Side-chain replacements in a nanobody against a YbjN domain-containing protein

The surface covered by the nanobody was a stretch of β-strands and adjoining loops on a YbjN domain-containing protein from Spirochaetota. It combined aromatic and aliphatic side chains with a polar segment of asparagine and serine, a few basic residues and a cluster of acidic ones. All structures and binding effects described here were predicted by computation, and none was measured in a laboratory.

Target sequence: MNFRRIILAIGIASIVSVSTYAQDAADPRVAEALDSLGIKYSVNSSNNYKVVYRMDNDPDRSHLVFVVSKTSIYRSVEIREIWSIAAILDEYPDSEMIHRLLSMNSTTKIGAWAIEESEDGEIWLMYTTKILAGLKPEELKDTIYFVAEVCDEMEAELVGDDNY

Starting nanobody sequence: EVQLVESGGGLVQPGGSLRLSCTASGMISDIIVMGWYRQAPGNQRELAATIDFLGTPKYADSVKGRFTISRDKNTVYLQMNSLKPEDTAVYYCHLYAIDDSLEKKSYWGQGTQVTVSS

Folding the sequences together gives this model.
């Protein structure tokens, strides 16, 4: 959907539709960083960046990483979320899987596994990082790649024998 | 609001082919997975095939080699070949998506009947 509508109503029953999207745009700091490294990306309708990372060890596997434009502020810290989806499950993971995910969180270098339940009851298994928004281009790239690799490894485990 | 428009169902003889399509429209930010589920009378709804945003397909064992799923942007297709009476079911388009409010949701089509009989 690419409509920004400026309502200009004159003449016969002219209807002006004002775009409800304010002047919000994708955060240019992300584009500038990715552009400086020649990393391809797209921007979705919510102004978030999408980066598709192809696995080094399997050219047929790729993973989508979201880089959120809108940052959060905690006191002096500006925080950006970078995340990806490893699986969408029909039911909550059992206690063994939950324990494993929590254990992995205690040793992972950045970010954490998270579960979100949709309004329709689906369980989204995600890997998310909430990090400083002012990362240098190489740091942003490496964070994106880390999230992609962790999610790809988990997805491969889950898809191997099971349609979680 | 999101709408799923399905087409391509019908009556076909065993060994025949059908091609289902489903187009998603509305306030969707990202479609993560699209696919088809089917439900025969008296049975639970079951997966037939899915395809993710990267084009990676997944098939139920019962349809592997006969069905091919594909995706073009917001449209998913299911090519069904070598159809058998056991494939008779209502086929539902389904997607996992992120809407324009960034909520994670699933959406279901109304279903399209596929009947395989002589």
């Amino acid at each position: 959907m690419n409509f920004r509508r400026i309502i200009l109503a004159i003449g016969i029953a002219s209807i002006v539709s004002v775009s409800t999207y304010a002047q919000d745009a994708a955060d240019p700091r992300v584009a500038e960083a990715l552009d400086s490294l020649g990393i391809k990306y797209s921007v979705n309708s919510s102004n978030n960046y999408k980066v598709v990372y192809r696995m080094d060890n399997d050219p047929d596997r790729s993973h989508l990483v979201f880089v959120v434009s809108k940052t959060s502020i905690y006191r002096s810290v500006e925080i950006r979320e970078i995340w990806s989806i490893a699986a969408i499950l029909d039911e909550y993971p059992d206690s063994e899987m939950i324990h494993r995910l929590l254990s992995m969180n205690s040793t992972t270098k950045i970010g954490a596994w998270a579960i979100e339940e949709s309004e329709d009851g689906e369980i989204w298994l995600m890997y998310t990082t909430k990090i400083l928004a002012g990362l240098k281009p190489e740091e942003l790239k490496d964070t994106i790649y880390f999230v992609a690799e962790v999610c790809d490894e988990m997805e491969a485990e889950l898809v191997g024998d099971d349609n979680y | 609001e999101v709408q799923l428009v399905e087409s391509g169902g019908g009556l076909v003889q065993p060994g025949g082919s059908l091609r289902l399509s489903c187009t998603a429209s509305g306030m969707i930010s990202d479609i993560i997975v699209m696919g088809w589920y089917r439900q025969a009378p008296g049975n639970q709804r079951e997966l037939a095939a899915t395809i993710d945003f990267l084009g990676t397909p997944k098939y139920a064992d019962s349809v592997k080699g006969r069905f091919t799923i594909s995706r073009d942007k917001n449209t998913v297709y299911l090519q069904m070949n070598s159809l058998k009476p056991e494939d008779t079911a209502v086929y539902y388009c389904h997607l996992y998506a992120i809407d324009d409010s960034l909520e994670k949701k699933s959406y279901w089509g109304q279903g399209t009947q596929v009947t395989v009989s002589s």

Residues are numbered sequentially along each chain, without an antibody numbering scheme. The starting design met the target with all three of its complementarity-determining loops (CDR1, CDR2 and CDR3). Each variant was made from, and compared with, the best design up to that point, called the current lead.

1. Asp30→Lys reversed the charge of a CDR1 residue that hydrogen-bonded to the target's Asn44, lay against Phe66 and formed a salt bridge with Lys50. The variant ranked far lower than the starting design and had no reliable binding pose. Replacing an attraction to the target's Lys50 with a repulsion was the likely cause.

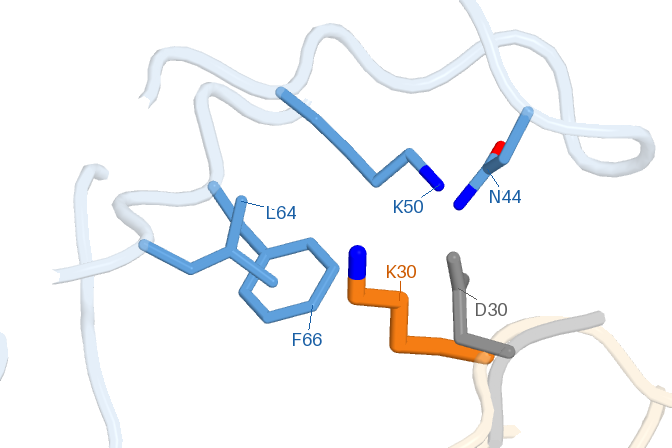
Asp30→Lys laid onto the earlier pose, with the old side chain gray, the new one orange and target residues Asn44, Lys50, Leu64 and Phe66 blue. These views use one predicted model apiece and draw its polar contacts as dashes; some don't hold up in repeat predictions, and the text doesn't count them.

2. Ser29→Phe + Tyr96→Lys + Asp100→Asn altered CDR1 and CDR3 together. Ser29 had hydrogen-bonded to the target's Asn44 and Ser46, Tyr96 had rested on its Ile88 and Glu122, and Asp100 had hydrogen-bonded to its Ser45. The combination ranked far lower. The nanobody could not be placed with confidence, and the loss could not be assigned to any single replacement.

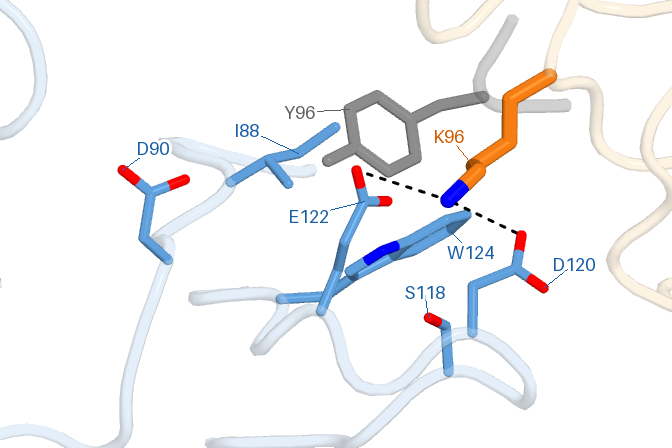
Tyr96→Lys with target residues Ile88, Asp90, Asp120, Glu122 and Trp124.

3. Ile98→Ser + Asp100→Arg + Ser106→Asp lay entirely in CDR3. Ile98 had packed against the target's Phe66, Trp83 and Trp124, while hydrogen bonds had joined Asp100 to its Ser45 and Ser106 to its Asp120 and Glu122. This variant also ranked far lower, with an uncertain pose. Lost hydrophobic packing and a new negative charge beside acidic residues were both plausible causes, but neither was isolated.

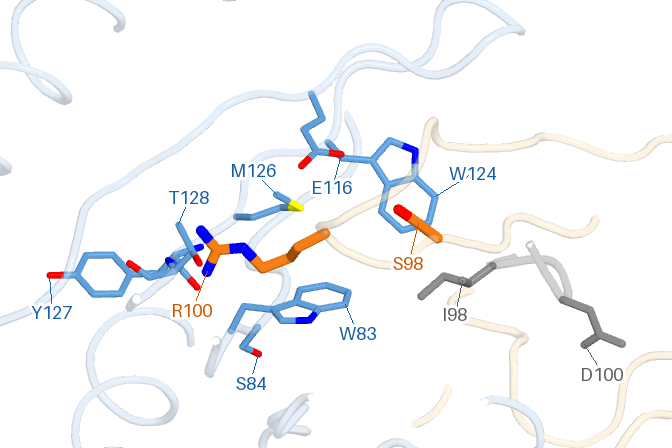
Asp100→Arg and Ile98→Ser laid onto the earlier pose, with target residues including Trp83, Glu116, Trp124 and Met126.

4. Ser29→Leu changed only the serine that hydrogen-bonded to the target's Asn44 and Ser46. The ranking fell sharply, and no dependable complex emerged. A leucine side chain cannot form hydrogen bonds, so this polar segment probably favored a small polar partner. The same preference could have counted against phenylalanine in variant 2.

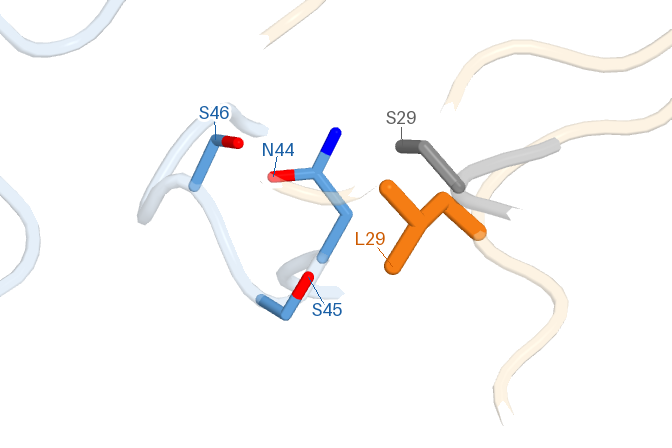
Ser29→Leu beside target residues Asn44, Ser45 and Ser46.

5. Leu102→Val shortened a CDR3 residue that only grazed the target's Ser46 and Asn48. The variant ranked far lower and lacked a trustworthy pose. Such slight contacts did not explain the loss, although β-branched valine might have altered the shape of the loop.

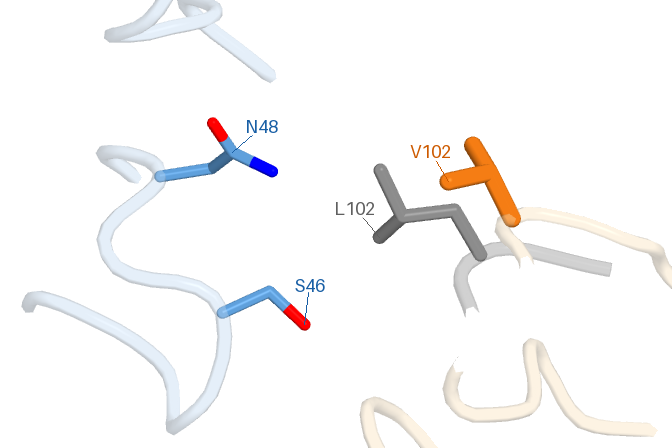
Leu102→Val laid onto the earlier pose, with target residues Ser46 and Asn48.

6. Tyr96→Trp enlarged the aromatic side chain that rested on the target's Ile88 and Glu122. It ranked well below the current lead, and its position on the target was unresolved. The fused rings of tryptophan may have been too broad for the space that held tyrosine.

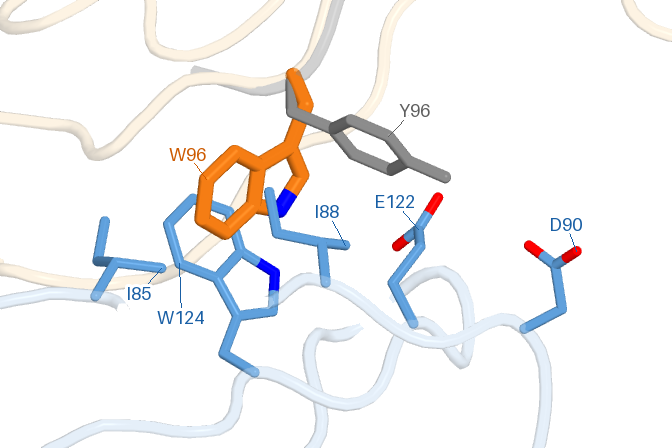
Tyr96→Trp laid onto the earlier pose, with target residues Ile85, Ile88, Asp90, Glu122 and Trp124.

7. Ile98→Thr put a smaller, more polar side chain where isoleucine had met the target's Phe66, Trp83 and Trp124. The result was a much lower rank and no reliable pose. Threonine kept the β-branch but offered less nonpolar surface, and burying its hydroxyl among aromatic rings was probably costly. Serine in variant 3 may have shared this problem.

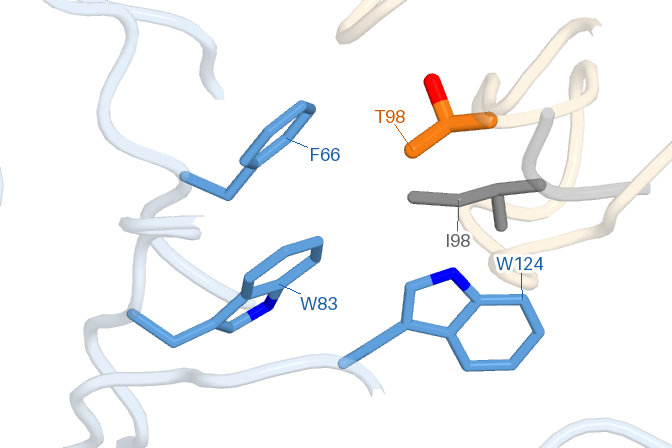
Ile98→Thr with target residues Phe66, Trp83 and Trp124.

8. Tyr96→Arg exchanged the ring lying on the target's Ile88 and Glu122 for a long, positively charged side chain. This variant ranked far lower and could not be confidently placed. Nearby acidic residues were apparently not enough to favor arginine, perhaps because its length and need for solvation suited the site poorly. The starting design remained the current lead.

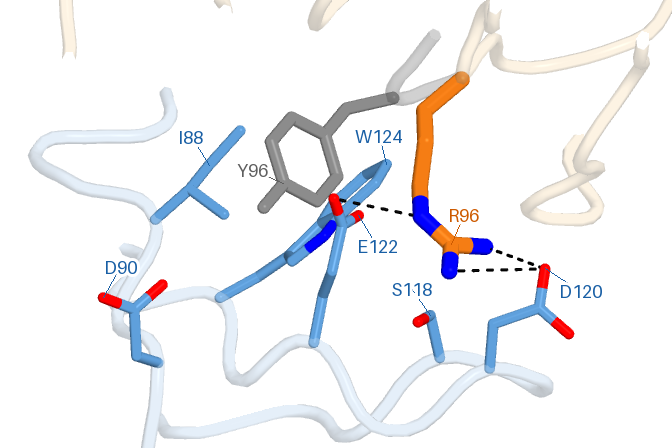
Tyr96→Arg with target residues Ile88, Asp90, Asp120, Glu122 and Trp124.

9. Lys105→Gly removed a CDR3 side chain that formed a salt bridge with the target's Glu119. The variant ranked higher and became the current lead. Gly105 made only faint contact with the target's Ser118 and Trp124, too little to account for the gain. Exposed salt bridges often contribute little because water competes for both charges, and glycine may have let this version of the loop settle more easily.

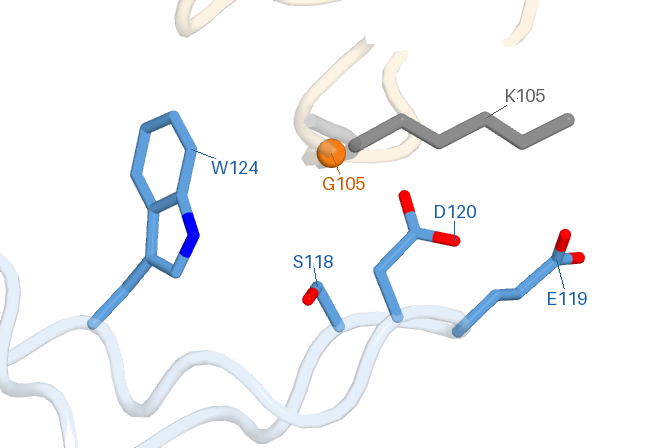
Lys105→Gly with target residues Ser118, Glu119, Asp120 and Trp124.

10. Ser106→Ala deleted the hydroxyl of a residue that hydrogen-bonded to the target's Glu122 and also made a backbone hydrogen bond to Asp120. It ranked far below the current lead, without a dependable pose. Alanine kept a methyl group beside these acidic residues but could offer no side-chain hydrogen bond in return, which may explain the loss.

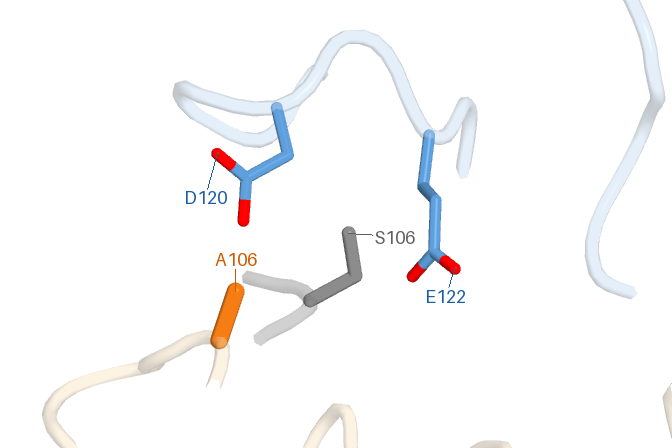
Ser106→Ala beside target residues Asp120 and Glu122.

11. Leu54→Ala trimmed a CDR2 side chain that lay against the target's Val52. A higher rank made this the current lead, now carrying Ala54 and Gly105. The alanine only brushed the target's Arg54 and Ser62. Elsewhere, the nanobody's Phe53 gained contact with the target's Ser62, and its Ile98 lost contact with the target's Trp124. The smaller residue possibly allowed the neighboring phenylalanine to sit more favorably.

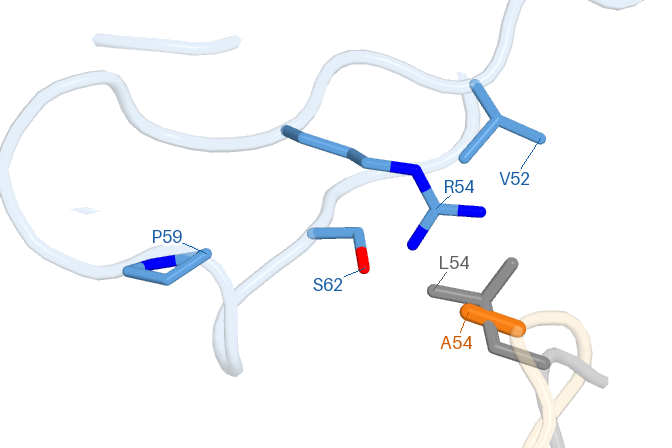
The nanobody's Leu54→Ala with target residues Val52, Arg54, Pro59 and Ser62.

12. Tyr96→Asn placed a compact amide where the ring now touched the target's Ile88, Glu122 and Trp124. The variant ranked about level with the current lead and was not kept. Asn96 still packed against Ile88 and Trp124, and it hydrogen-bonded to Glu122. The nanobody's Ile98 regained contact with the target's Trp124, while its Ser106 settled against the target's Asp120 and Glu122. The ring therefore seemed dispensable, and a small neutral side chain apparently fitted where tryptophan and arginine had not.

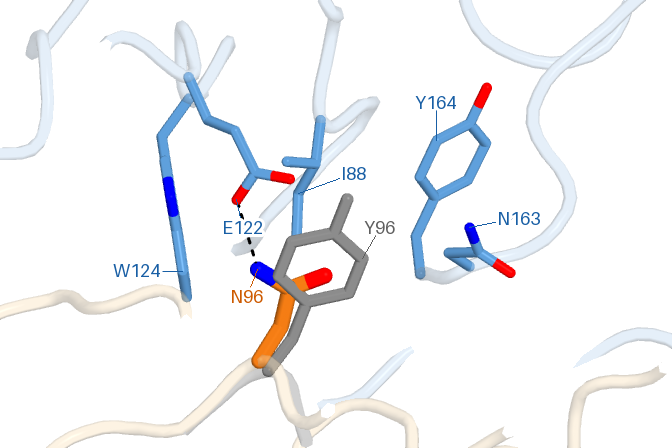
Tyr96→Asn with target residues Ile88, Glu122, Trp124, Asn163 and Tyr164.

13. Tyr96→Asn + Asp100→Val + Ser106→Gly combined that replacement with two others. Tyr96 had touched the target's Ile88, Glu122 and Trp124, and Asp100 and Ser106 had hydrogen-bonded to its Ser45 and Glu122, respectively. The variant ranked higher, and all three replacements were carried forward. Asn96 repeated its contacts from variant 12, Val100 lightly touched the target's Ser45 and Ser46, and Gly106 made a backbone hydrogen bond to its Asp120. The nanobody's Ile98 again reached the target's Trp124, while its Phe53 left the target's Ser62. Since Asn96 alone had made little difference, the gain probably required one or both of the other changes. Glycine may have permitted a backbone shape that alanine could not adopt.

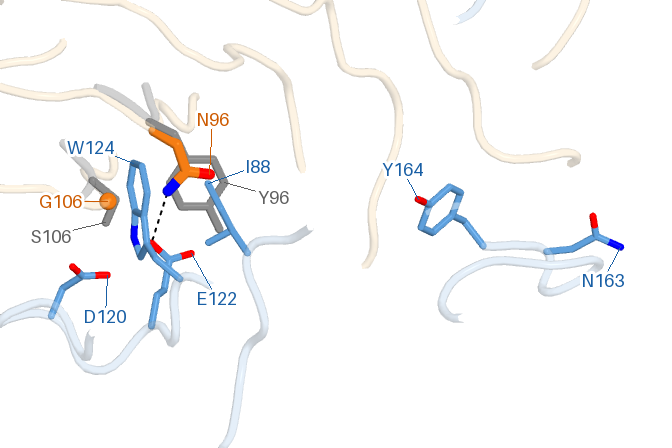
Tyr96→Asn and Ser106→Gly with target residues including Ile88, Asp120, Glu122 and Trp124.

14. Ile98→Leu moved the branch point of the side chain seated on the target's Phe66, Trp83 and Trp124. The variant ranked far lower. Leucine touched the same rings, and new contacts even appeared: the nanobody's Asp30 packed against the target's Lys50, while its His94 and Val100 hydrogen-bonded to the target's Glu122 and Ser46, respectively. These contacts did not explain the result, which suggested that the exact shape of isoleucine mattered along with its hydrophobicity.

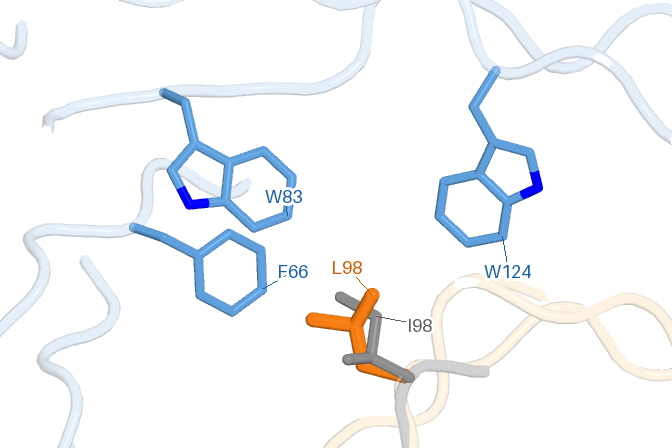
Ile98→Leu with target residues Phe66, Trp83 and Trp124.

15. Gly105→Lys restored the original residue where glycine skimmed the target's Ser118, Asp120, Glu122 and Trp124. The ranking was essentially unchanged, so glycine stayed. Lysine re-formed the salt bridge with the target's Glu119, again without apparent benefit. The advantage of glycine in variant 9 thus seemed to depend on the surrounding sequence.

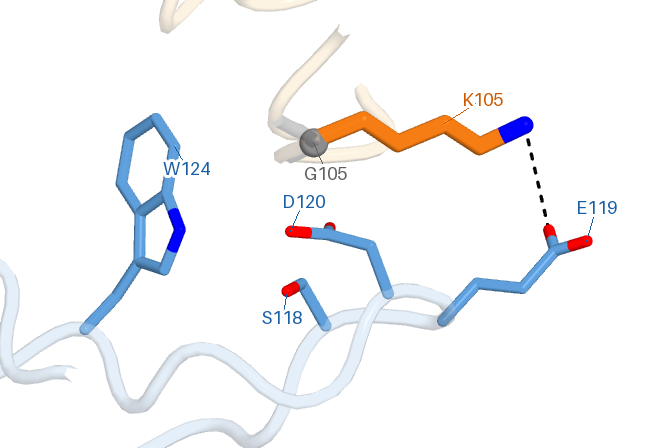
Gly105→Lys with target residues Ser118, Glu119, Asp120 and Trp124.

16. Ile28→Tyr introduced a ring at a CDR1 position that had only marginal contact with the target's Ser45. It ranked much lower and gave no credible pose. That contact offered little explanation, but the isoleucine may have supported the loop that presented the nanobody's Ser29 and Asp30.

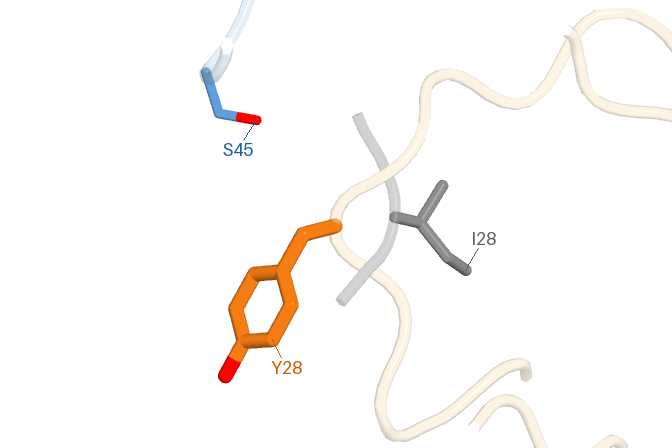
Ile28→Tyr laid onto the earlier pose, with target residue Ser45.

17. Ile32→Trp enlarged a CDR1 side chain nestled against the target's Ile85 and Trp124. The variant fell far below the current lead, and its binding geometry was uncertain. Tryptophan, although also hydrophobic, was probably too large for this site.

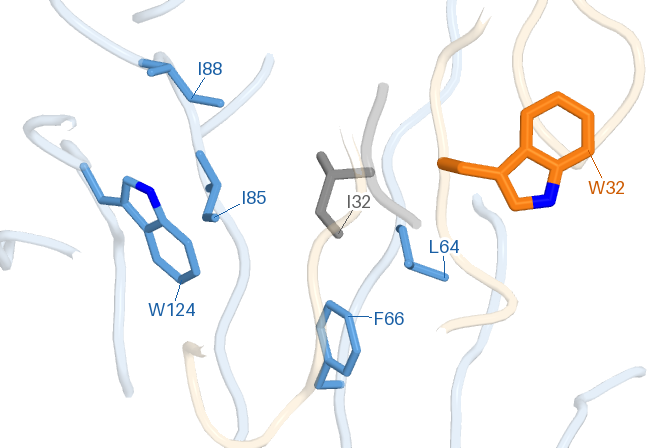
Ile32→Trp with target residues Leu64, Phe66, Ile85, Ile88 and Trp124.

18. Ile28→Thr + Ile32→Asn + Gly106→Ser introduced three polar side chains. Ile28 had grazed the target's Ser45, Ile32 had packed against its Ile85 and Trp124, and Gly106 had made a backbone hydrogen bond to its Asp120. The combination ranked far lower, with no reliable placement. Serine at position 106 had been tolerated in earlier leads, so the lost isoleucines were the likelier cause, although the effects were not separated.

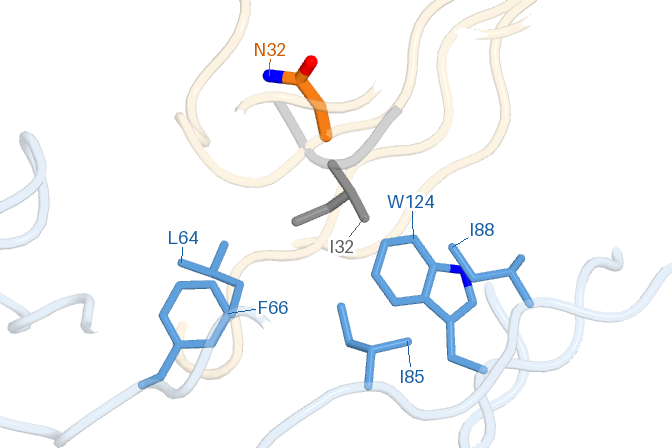
Ile32→Asn laid onto the earlier pose, with target residues Leu64, Phe66, Ile85, Ile88 and Trp124.

The best design overall was variant 13, which differed from the start by Leu54→Ala + Tyr96→Asn + Asp100→Val + Lys105→Gly + Ser106→Gly. It ranked far higher than the starting nanobody, and its interface was predicted with confidence.

Final nanobody sequence: EVQLVESGGGLVQPGGSLRLSCTASGMISDIIVMGWYRQAPGNQRELAATIDFAGTPKYADSVKGRFTISRDKNTVYLQMNSLKPEDTAVYYCHLNAIDVSLEKGGYWGQGTQVTVSS

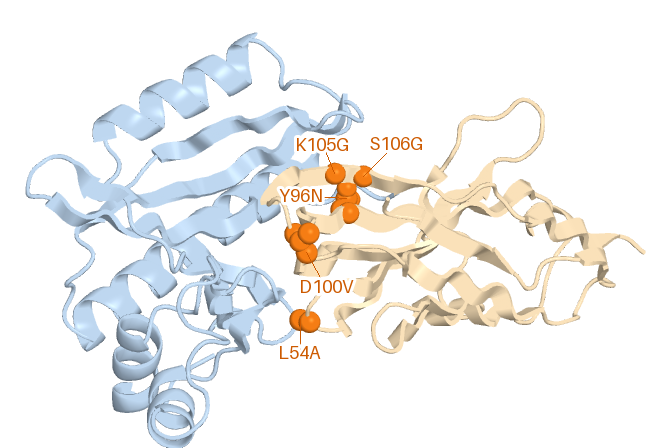
The whole final complex, with the target pale blue, the nanobody pale orange and the side chains that differ from the start shown as orange spheres.

Against this target, the predictions favored closely fitted hydrophobic side chains over the strands: Ile32 on the target's Ile85 and Trp124, and Ile98 on its Phe66, Trp83 and Trp124. At the polar segment they favored small hydrogen-bonding residues, with Ser29 facing the target's Asn44 and Ser46, and negatively charged Asp30 facing its Asn44 and Lys50. The nanobody's Phe53 and Lys104 also carried the modelled interface, although neither was varied. Phe53 lay on the target's Val52, His63 and Leu64, while Lys104 stretched across its Trp83, Trp124 and Met126 and formed a salt bridge with its Glu116.

Around this core, the predictions favored several smaller side chains. Alanine outranked leucine at nanobody position 54, and glycine matched or outranked lysine at 105. Position 96 accepted tyrosine or asparagine. Position 106 kept a hydrogen bond to the target's acidic cluster either as serine or, alongside Asn96 and Val100, as glycine. The replacements predicted to be worth avoiding were a positive charge at 30, a bulky nonpolar residue at 29, large rings at 28 and 32, tryptophan or arginine at 96, a polar residue at 98 and alanine at 106. Even the conservative Ile98→Leu and Leu102→Val were strongly disfavored, so predicted binding to this surface appeared to depend on side-chain shape as well as chemical class.